The surface this nanobody covered on ribonuclease P protein component 1, from a Euryarchaeota archaeon, was mostly loop. It brought together the target's N-terminus, a central stretch leading into a short helix, and a basic segment near the C-terminus.

Target sequence: MISIMHMPWIGRELEVIGSFDPTYVGRKGLVVEETQRTLTINEEGRKICLPKQEINFKIDQEDVIIKGSYVLQRSEDRIHRKYRS

Starting nanobody: EVQLVESGGGLVQAGDSLRLSCTASGRTLSDYTSAWFRQAPGKEREFVSVIQWYDGDTDYADSVRGRFSISADSAKNTVYLQMNSLKPEDTAVYYCAVIFILGPPGRVAESEVNHWGQGTQVTVSS

Folding the sequences together gives this model.
Amino acid sequence: MISIMHMPWIGRELEVIGSFDPTYVGRKGLVVEETQRTLTINEEGRKICLPKQEINFKIDQEDVIIKGSYVLQRSEDRIHRKYRS
Amino acid sequence: EVQLVESGGGLVQAGDSLRLSCTASGRTLSDYTSAWFRQAPGKEREFVSVIQWYDGDTDYADSVRGRFSISADSAKNTVYLQMNSLKPEDTAVYYCAVIFILGPPGRVAESEVNHWGQGTQVTVSS
């Protein structure tokens, strides 16, 4: 099976589970853009730009929590990141 | 539902090597973080090693660094702990652990573990 880490996140639901900045906690919406350092979600018609390094989040119904500081790369680089041999 | 089965423990002499295996069923380990912990008699369970399946990055407790090596085989849904140059101080029950958090590799706290195996005994005689 393909891990959520190797899939595009555009169009998937993102929920912020944790952040040092409490104003991010609980933000939830469909991802509309991913850059090296940010994830932008559409939360009920409003776009919210989330700095990756400041959030821990879930994608869709996955039970894994992703620390945003672990994914400070462009979407294509994350999707094609290879296991080190 | 994740079920973890450790194997490979036993009685060995100081200086010997052992390889522990932990095979999972119910979920694919490559979506998560895997770790080994150990508990010696009369002591608290302590972190040994961690592997981030996404990119293969690893970390180790200082007491085992350079002697132990963690690795993973996604085709077998199995994580391994190669233990070299074993010492009597390594005597413990070794536990496989799965953590549903993906982040930079580093020491994993026992409280962060989502699933434990039943443990396998390693005894190192002098």

Numbering is sequential along each chain and follows no antibody scheme. The structures and binding effects described here are plausible, but they were all predicted and none was measured.

In the starting model, the binder's CDR3 paired its backbone with target I65 and K67 and laid side chains against M5, V64 and Y70. CDR2 faced target M5, H6, Y70 and the arginines R78, R81 and R84, while CDR1 reached D63 and V64. Each candidate was built on, and compared with, the best design so far, called the working design.

## Candidate 1: L102Y/G103F

Both edits fell in the binder's CDR3. L102 packed against target M5, V64 and Y70 and made backbone hydrogen bonds with I65 and K67, while G103 only grazed K67 and Y70. The pair was computed to be strongly unfavorable and was dropped. No reliable pose emerged. Two aromatic rings may have crowded the backbone pairing, though their effects could not be separated.

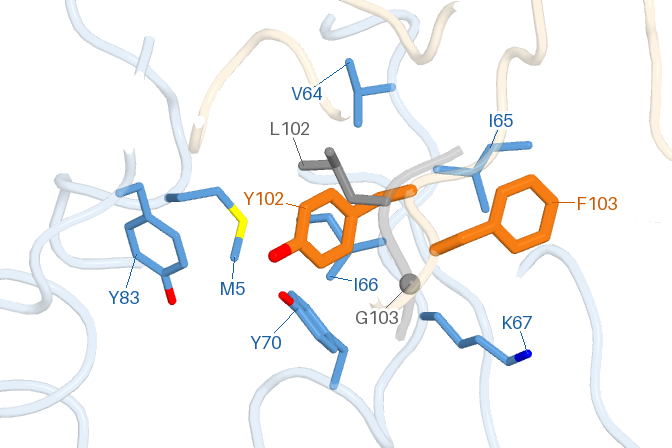
L102Y/G103F near target M5, V64, K67 and Y70, with old side chains in gray, new ones in orange and target residues in blue. Dashes in these pictures mark polar contacts in a single prediction; some don't hold up in repeat predictions, and the text doesn't count them.

## Candidate 2: L102G

This edit removed the binder side chain that lay against target M5, V64 and Y70. The candidate underperformed badly in silico, and its placement on the target was uncertain. Glycine can still make backbone hydrogen bonds, so the likely costs were lost hydrophobic packing and a floppier loop.

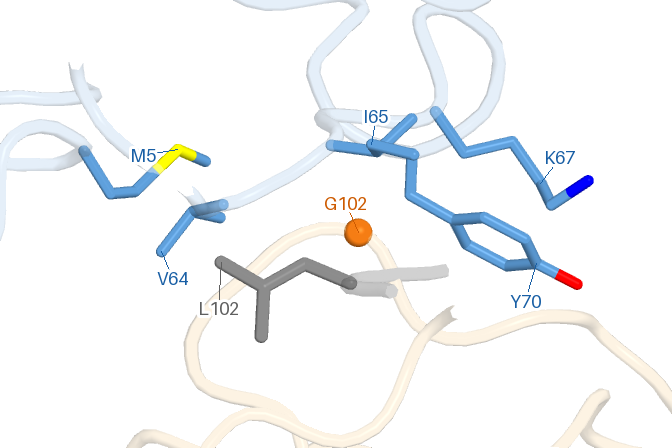
L102G beside target M5, V64, I65, K67 and Y70.

## Candidate 3: D31I

Binder D31, in CDR1, lightly brushed target S3 and V64. With isoleucine there, the design came out far behind in the prediction and had no dependable pose. Such marginal contacts did not explain the loss, although a small polar residue may have suited this exposed edge better.

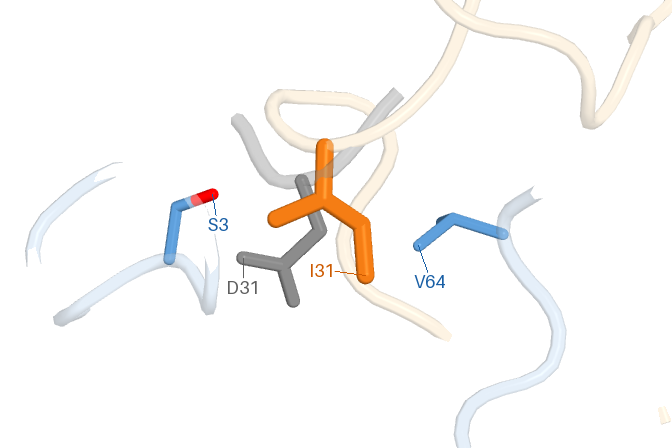
D31I with target S3 and V64.

## Candidate 4: D55Y/P105K

In the binder's CDR2, D55 hydrogen-bonded to target Y70, packed and formed a salt bridge with R81, and made a backbone hydrogen bond with R84. P105, in CDR3, had no consistent contact. This candidate underperformed in silico and could not be placed with confidence. Tyrosine may have been too bulky, or lysine unwelcome on a binder facing so much positive charge.

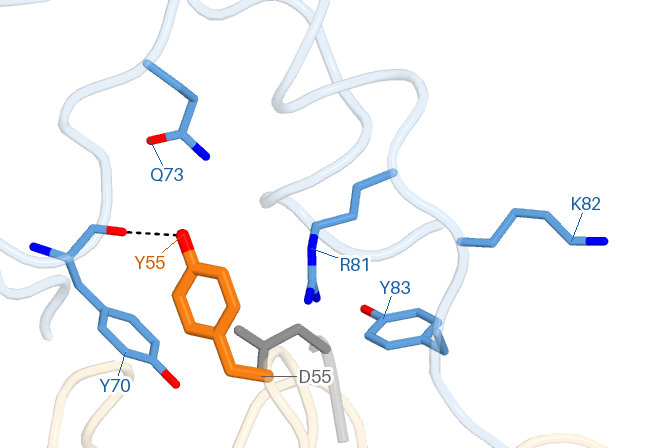
D55Y among target Y70, Q73, R81 and Y83.

## Candidate 5: I101L

Binder I101 rested against target K67, between two CDR3 residues that bonded to the target backbone. Changing it to leucine was computed to be highly unfavorable, and no trustworthy pose remained. Isoleucine branches at the beta carbon and favors an extended backbone, so it may have held this segment in shape for pairing.

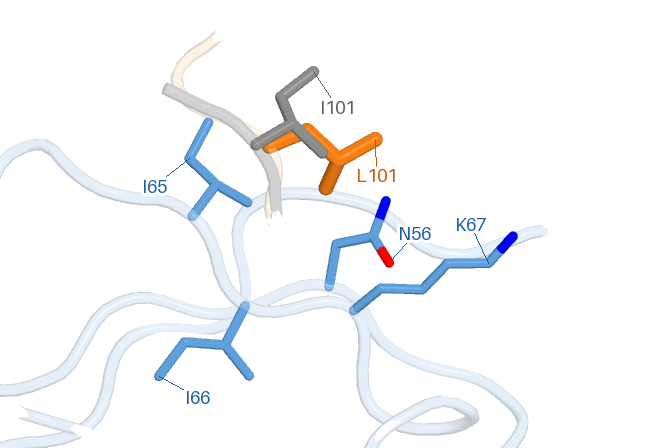
I101L next to target I65, I66 and K67.

## Candidate 6: R27Y/D55S

These edits replaced two salt-bridging residues of the binder: R27 in CDR1, paired with target D63, and D55, which engaged R81 as well as Y70 and R84. The candidate came out ahead in the prediction and became the working design.

Y27 made no lasting contact. S55 kept the hydrogen bond to target Y70, and binder D57 picked up a salt bridge with R81. That handover probably cushioned the loss of the aspartate, but the contacts did not explain a net gain, and neither edit could be credited alone.

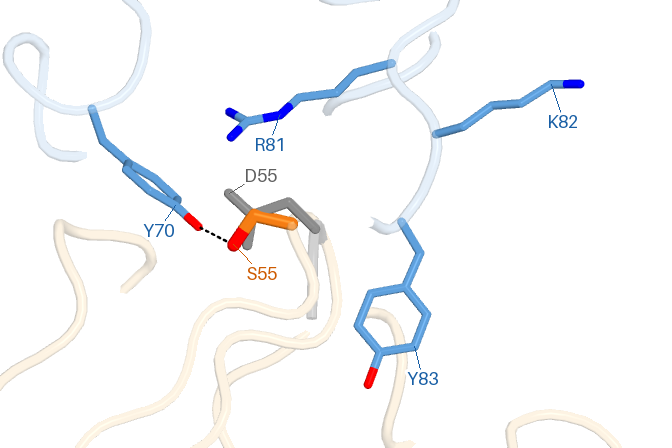
D55S facing target Y70, R81, K82 and Y83.

## Candidate 7: L102M

In the new working design, binder L102 packed against target M5, V64 and I66 and retained its backbone bonds to I65 and K67. Methionine underperformed by a wide margin in silico, leaving the pose unresolved. It is hydrophobic too, but longer, unbranched and more flexible, which suggested that shape mattered here as well as greasiness.

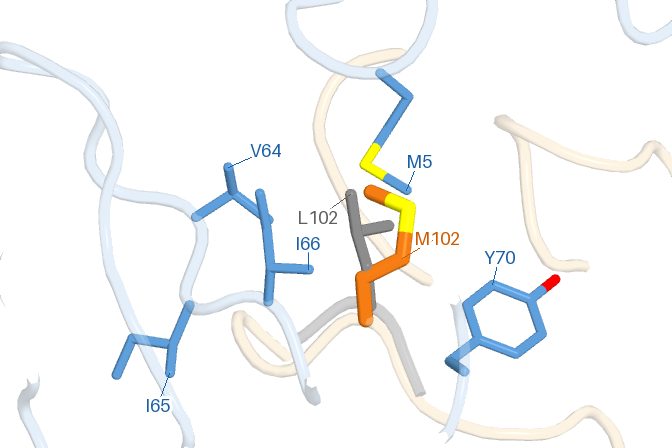
L102M against target M5, V64, I66 and Y70.

## Candidate 8: Y54F

Binder Y54, in CDR2, lay against target M5, H6, Y70 and R81 and hydrogen-bonded to the backbone of R78. Removing its hydroxyl put the candidate far behind in the prediction, without a convincing pose. Since the ring was retained, the hydroxyl's bond was probably an important anchor.

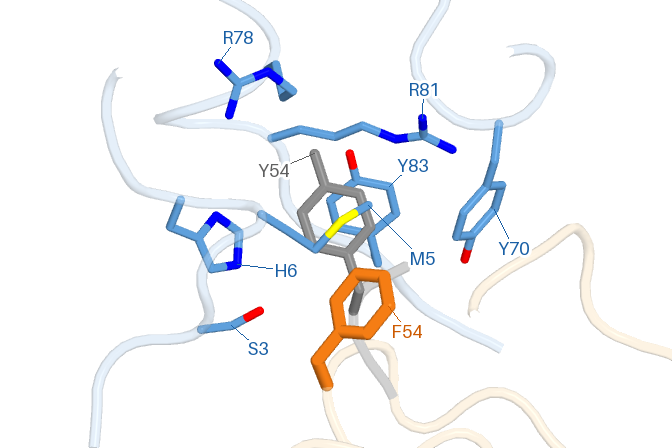
Y54F surrounded by target M5, H6, Y70, R78 and R81.

## Candidate 9: G56E

G56, in the binder's CDR2, made only glancing contact with target Y83 and R84. Glutamate there was computed to be very unfavorable. E56 packed against R84 without forming a salt bridge, and binder D57 lost its bridge to R81. The turn may have needed glycine's backbone freedom more than it needed another negative charge.

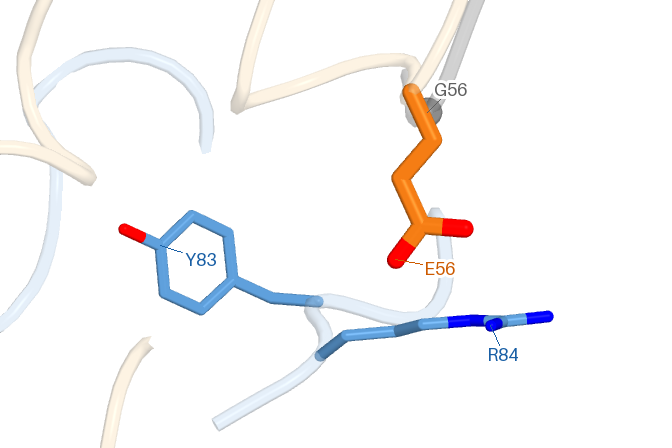
G56E alongside target Y83 and R84.

## Candidate 10: L102I

This edit swapped binder L102, still against target M5, V64 and I66, for its isomer. The candidate outperformed the working design by a large margin in silico and took its place.

I102 packed against M5, V64 and Y70 and kept both backbone bonds to I65 and K67. Target Y70 also gained a hydrogen bond from binder D57 and packing from P105. Beta branching plausibly steadied the extended backbone while preserving a compact hydrophobic contact, letting the nearby loops settle around Y70.

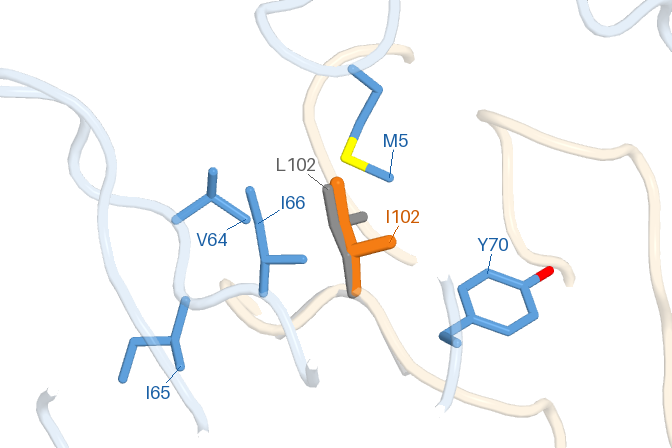
L102I with target M5, V64, I65, I66 and Y70.

## Candidate 11: Y54I/D57E/F100K

Binder Y54 now packed against target M5, H6 and R81 and hydrogen-bonded to Q73 and the R78 backbone. D57 bonded to Y70 and bridged R81 and R84, while F100, in CDR3, lay on D63 and paired with the I65 backbone. Together the three edits came out behind in the prediction and were not kept.

I54 touched M5, H6 and Y83 but made neither hydrogen bond. E57 kept the Y70 bond and packed against R84, losing both salt bridges. K100 preserved the old contacts and added a salt bridge with D63. Elsewhere, binder S55 met Y83, while Q52 and P105 left Y70. The losses around CDR2 seemed to outweigh the new charge pair.

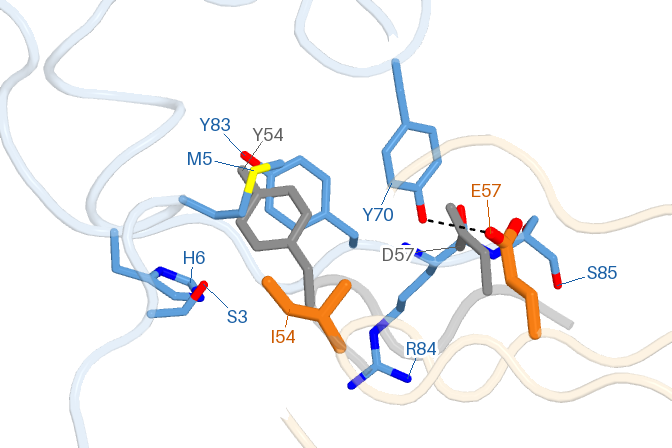
Y54I/D57E near target M5, H6, Y70, Y83 and R84.

## Candidate 12: I51L/G56A/I102R

In the binder's CDR2, I51 scarcely reached target Y83, and G56 skimmed Y83 and R84. I102 sat against M5, V64 and Y70. The combination was computed to be severely unfavorable and gave no credible pose. A long, charged arginine on a hydrophobic patch was the obvious suspect, though losing the glycine or changing I51 could also have contributed.

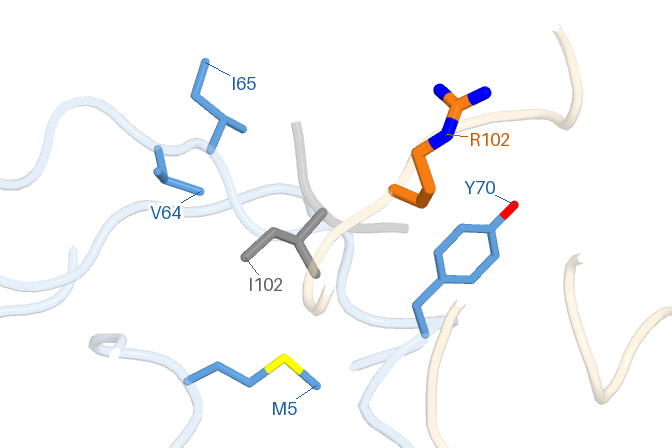
I102R beside target M5, V64, I65 and Y70.

## Candidate 13: Q52R/I102P

Binder Q52, in CDR2, packed against target Y70, and I102 supplied both side-chain packing and backbone bonds to I65 and K67. In silico the candidate underperformed heavily, with no well-defined pose. Proline lacks the amide hydrogen needed for such pairing, and arginine added positive charge near a basic surface. Either could have been responsible.

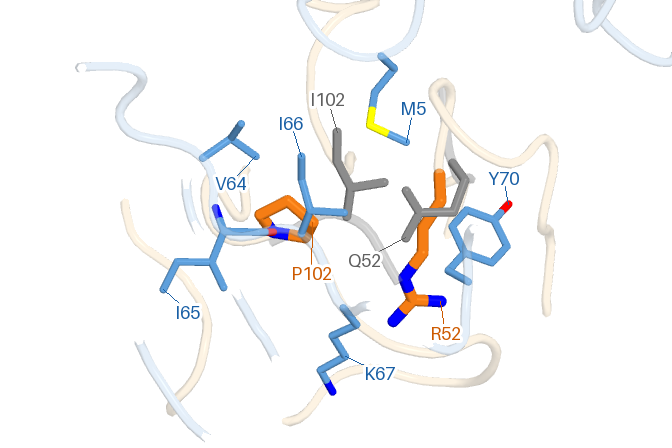
Q52R/I102P laid onto the earlier design's pose, with target M5, V64, I65, K67 and Y70.

## Candidate 14: D31N/S55D/A109P

Binder D31 lay at the fringe of target S3 and V64, and A109, in CDR3, had no stable contact. S55 by now hydrogen-bonded to Y70, packed against R81 and paired with the R84 backbone. The three edits were computed to be favorable and were all carried into the working design.

The restored D55 kept the serine's contacts and regained the R81 salt bridge, although binder D57 lost its bond to Y70. N31 brushed M1, S3 and V64, and P109 stayed off the interface. The salt bridge may have helped, as might a stiffer CDR3, but no edit was tested alone.

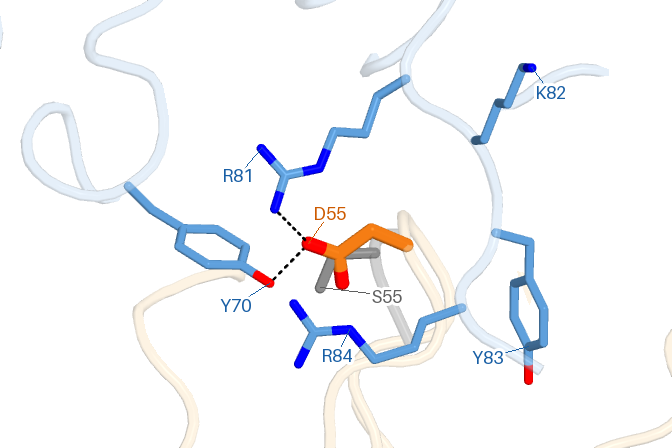
S55D facing target Y70, R81 and R84.

## Candidate 15: Y32Q/F100Y/P104S

Binder Y32, in CDR1, hydrogen-bonded to target D63 and packed against D63 and V64. F100 lay on D63 and paired with the I65 backbone, and P104 touched K67 and Y70. This set came out well behind in the prediction, by a large margin, and its pose was unreliable. Losing an aromatic ring and a rigid proline may have loosened both loops, but the individual effects were unknown.

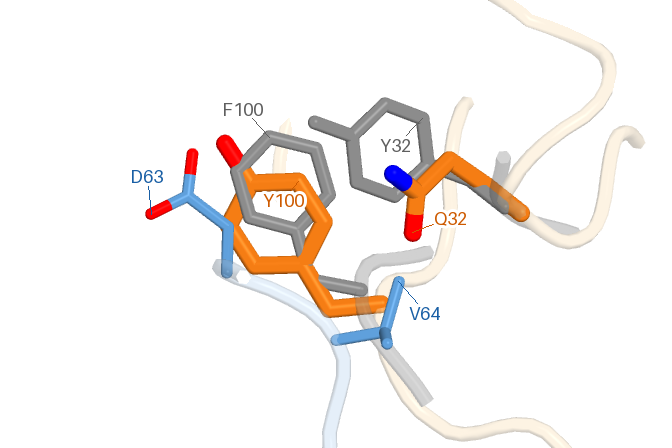
Y32Q/F100Y next to target D63 and V64.

## Candidate 16: Y54V

Binder Y54 packed against target M5, H6, Y70 and R81 and hydrogen-bonded to Q73 and the R78 backbone. Valine greatly underperformed in silico. It retained only the packing against M5 and H6, apparently too short to span the site and unable to supply either hydrogen bond.

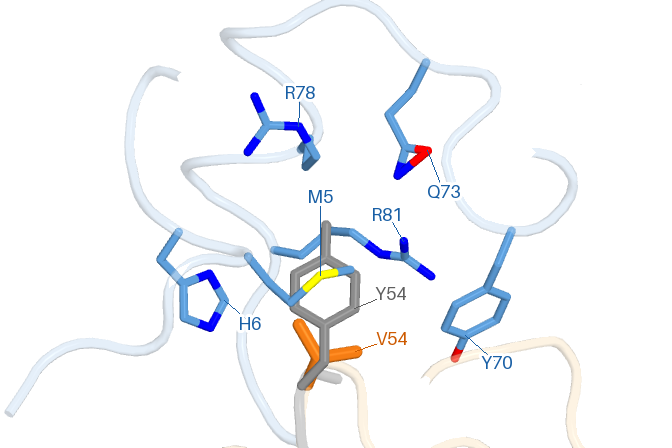
Y54V among target M5, H6, Y70, Q73, R78 and R81.

## The final design and the target's preferences

The best design overall was candidate 14, which differed from the start by R27Y/D31N/L102I/A109P, with position 55 back at aspartate. It came out far ahead of the starting nanobody in the prediction, with a confidently modelled interface.

Final nanobody: EVQLVESGGGLVQAGDSLRLSCTASGYTLSNYTSAWFRQAPGKEREFVSVIQWYDGDTDYADSVRGRFSISADSAKNTVYLQMNSLKPEDTAVYYCAVIFIIGPPGRVPESEVNHWGQGTQVTVSS

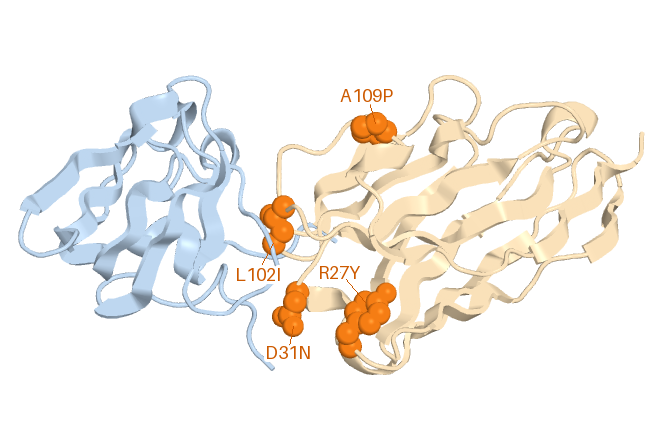
The whole final complex, with the target in pale blue, the binder in pale orange and side chains that differ from the start as orange spheres.

The predictions favored a CDR3 that paired its backbone with target I65 and K67 through binder positions 100 and 102. Isoleucine was preferred over leucine at both 101 and 102, and I102 fitted the patch formed by target M5, V64 and Y70. Binder Y32 and F100 covered target D63, and P104 and P105 lay against Y70, though none of these four was changed alone.

In CDR2, the predictions favored tyrosine at 54, with its ring for packing and its hydroxyl for target Q73 and the R78 backbone. They also favored glycine at 56, a small hydrogen-bonding residue at 55 toward Y70, and aspartate at 55 or 57 to meet R81 and R84.

The changes to avoid, by the same predictions, were glycine or methionine at binder 102, any of the tested replacements for Y54, glutamate at 56 and isoleucine at 31. Aromatic, charged or proline residues at 102 also looked poor, though they were seen only alongside other edits.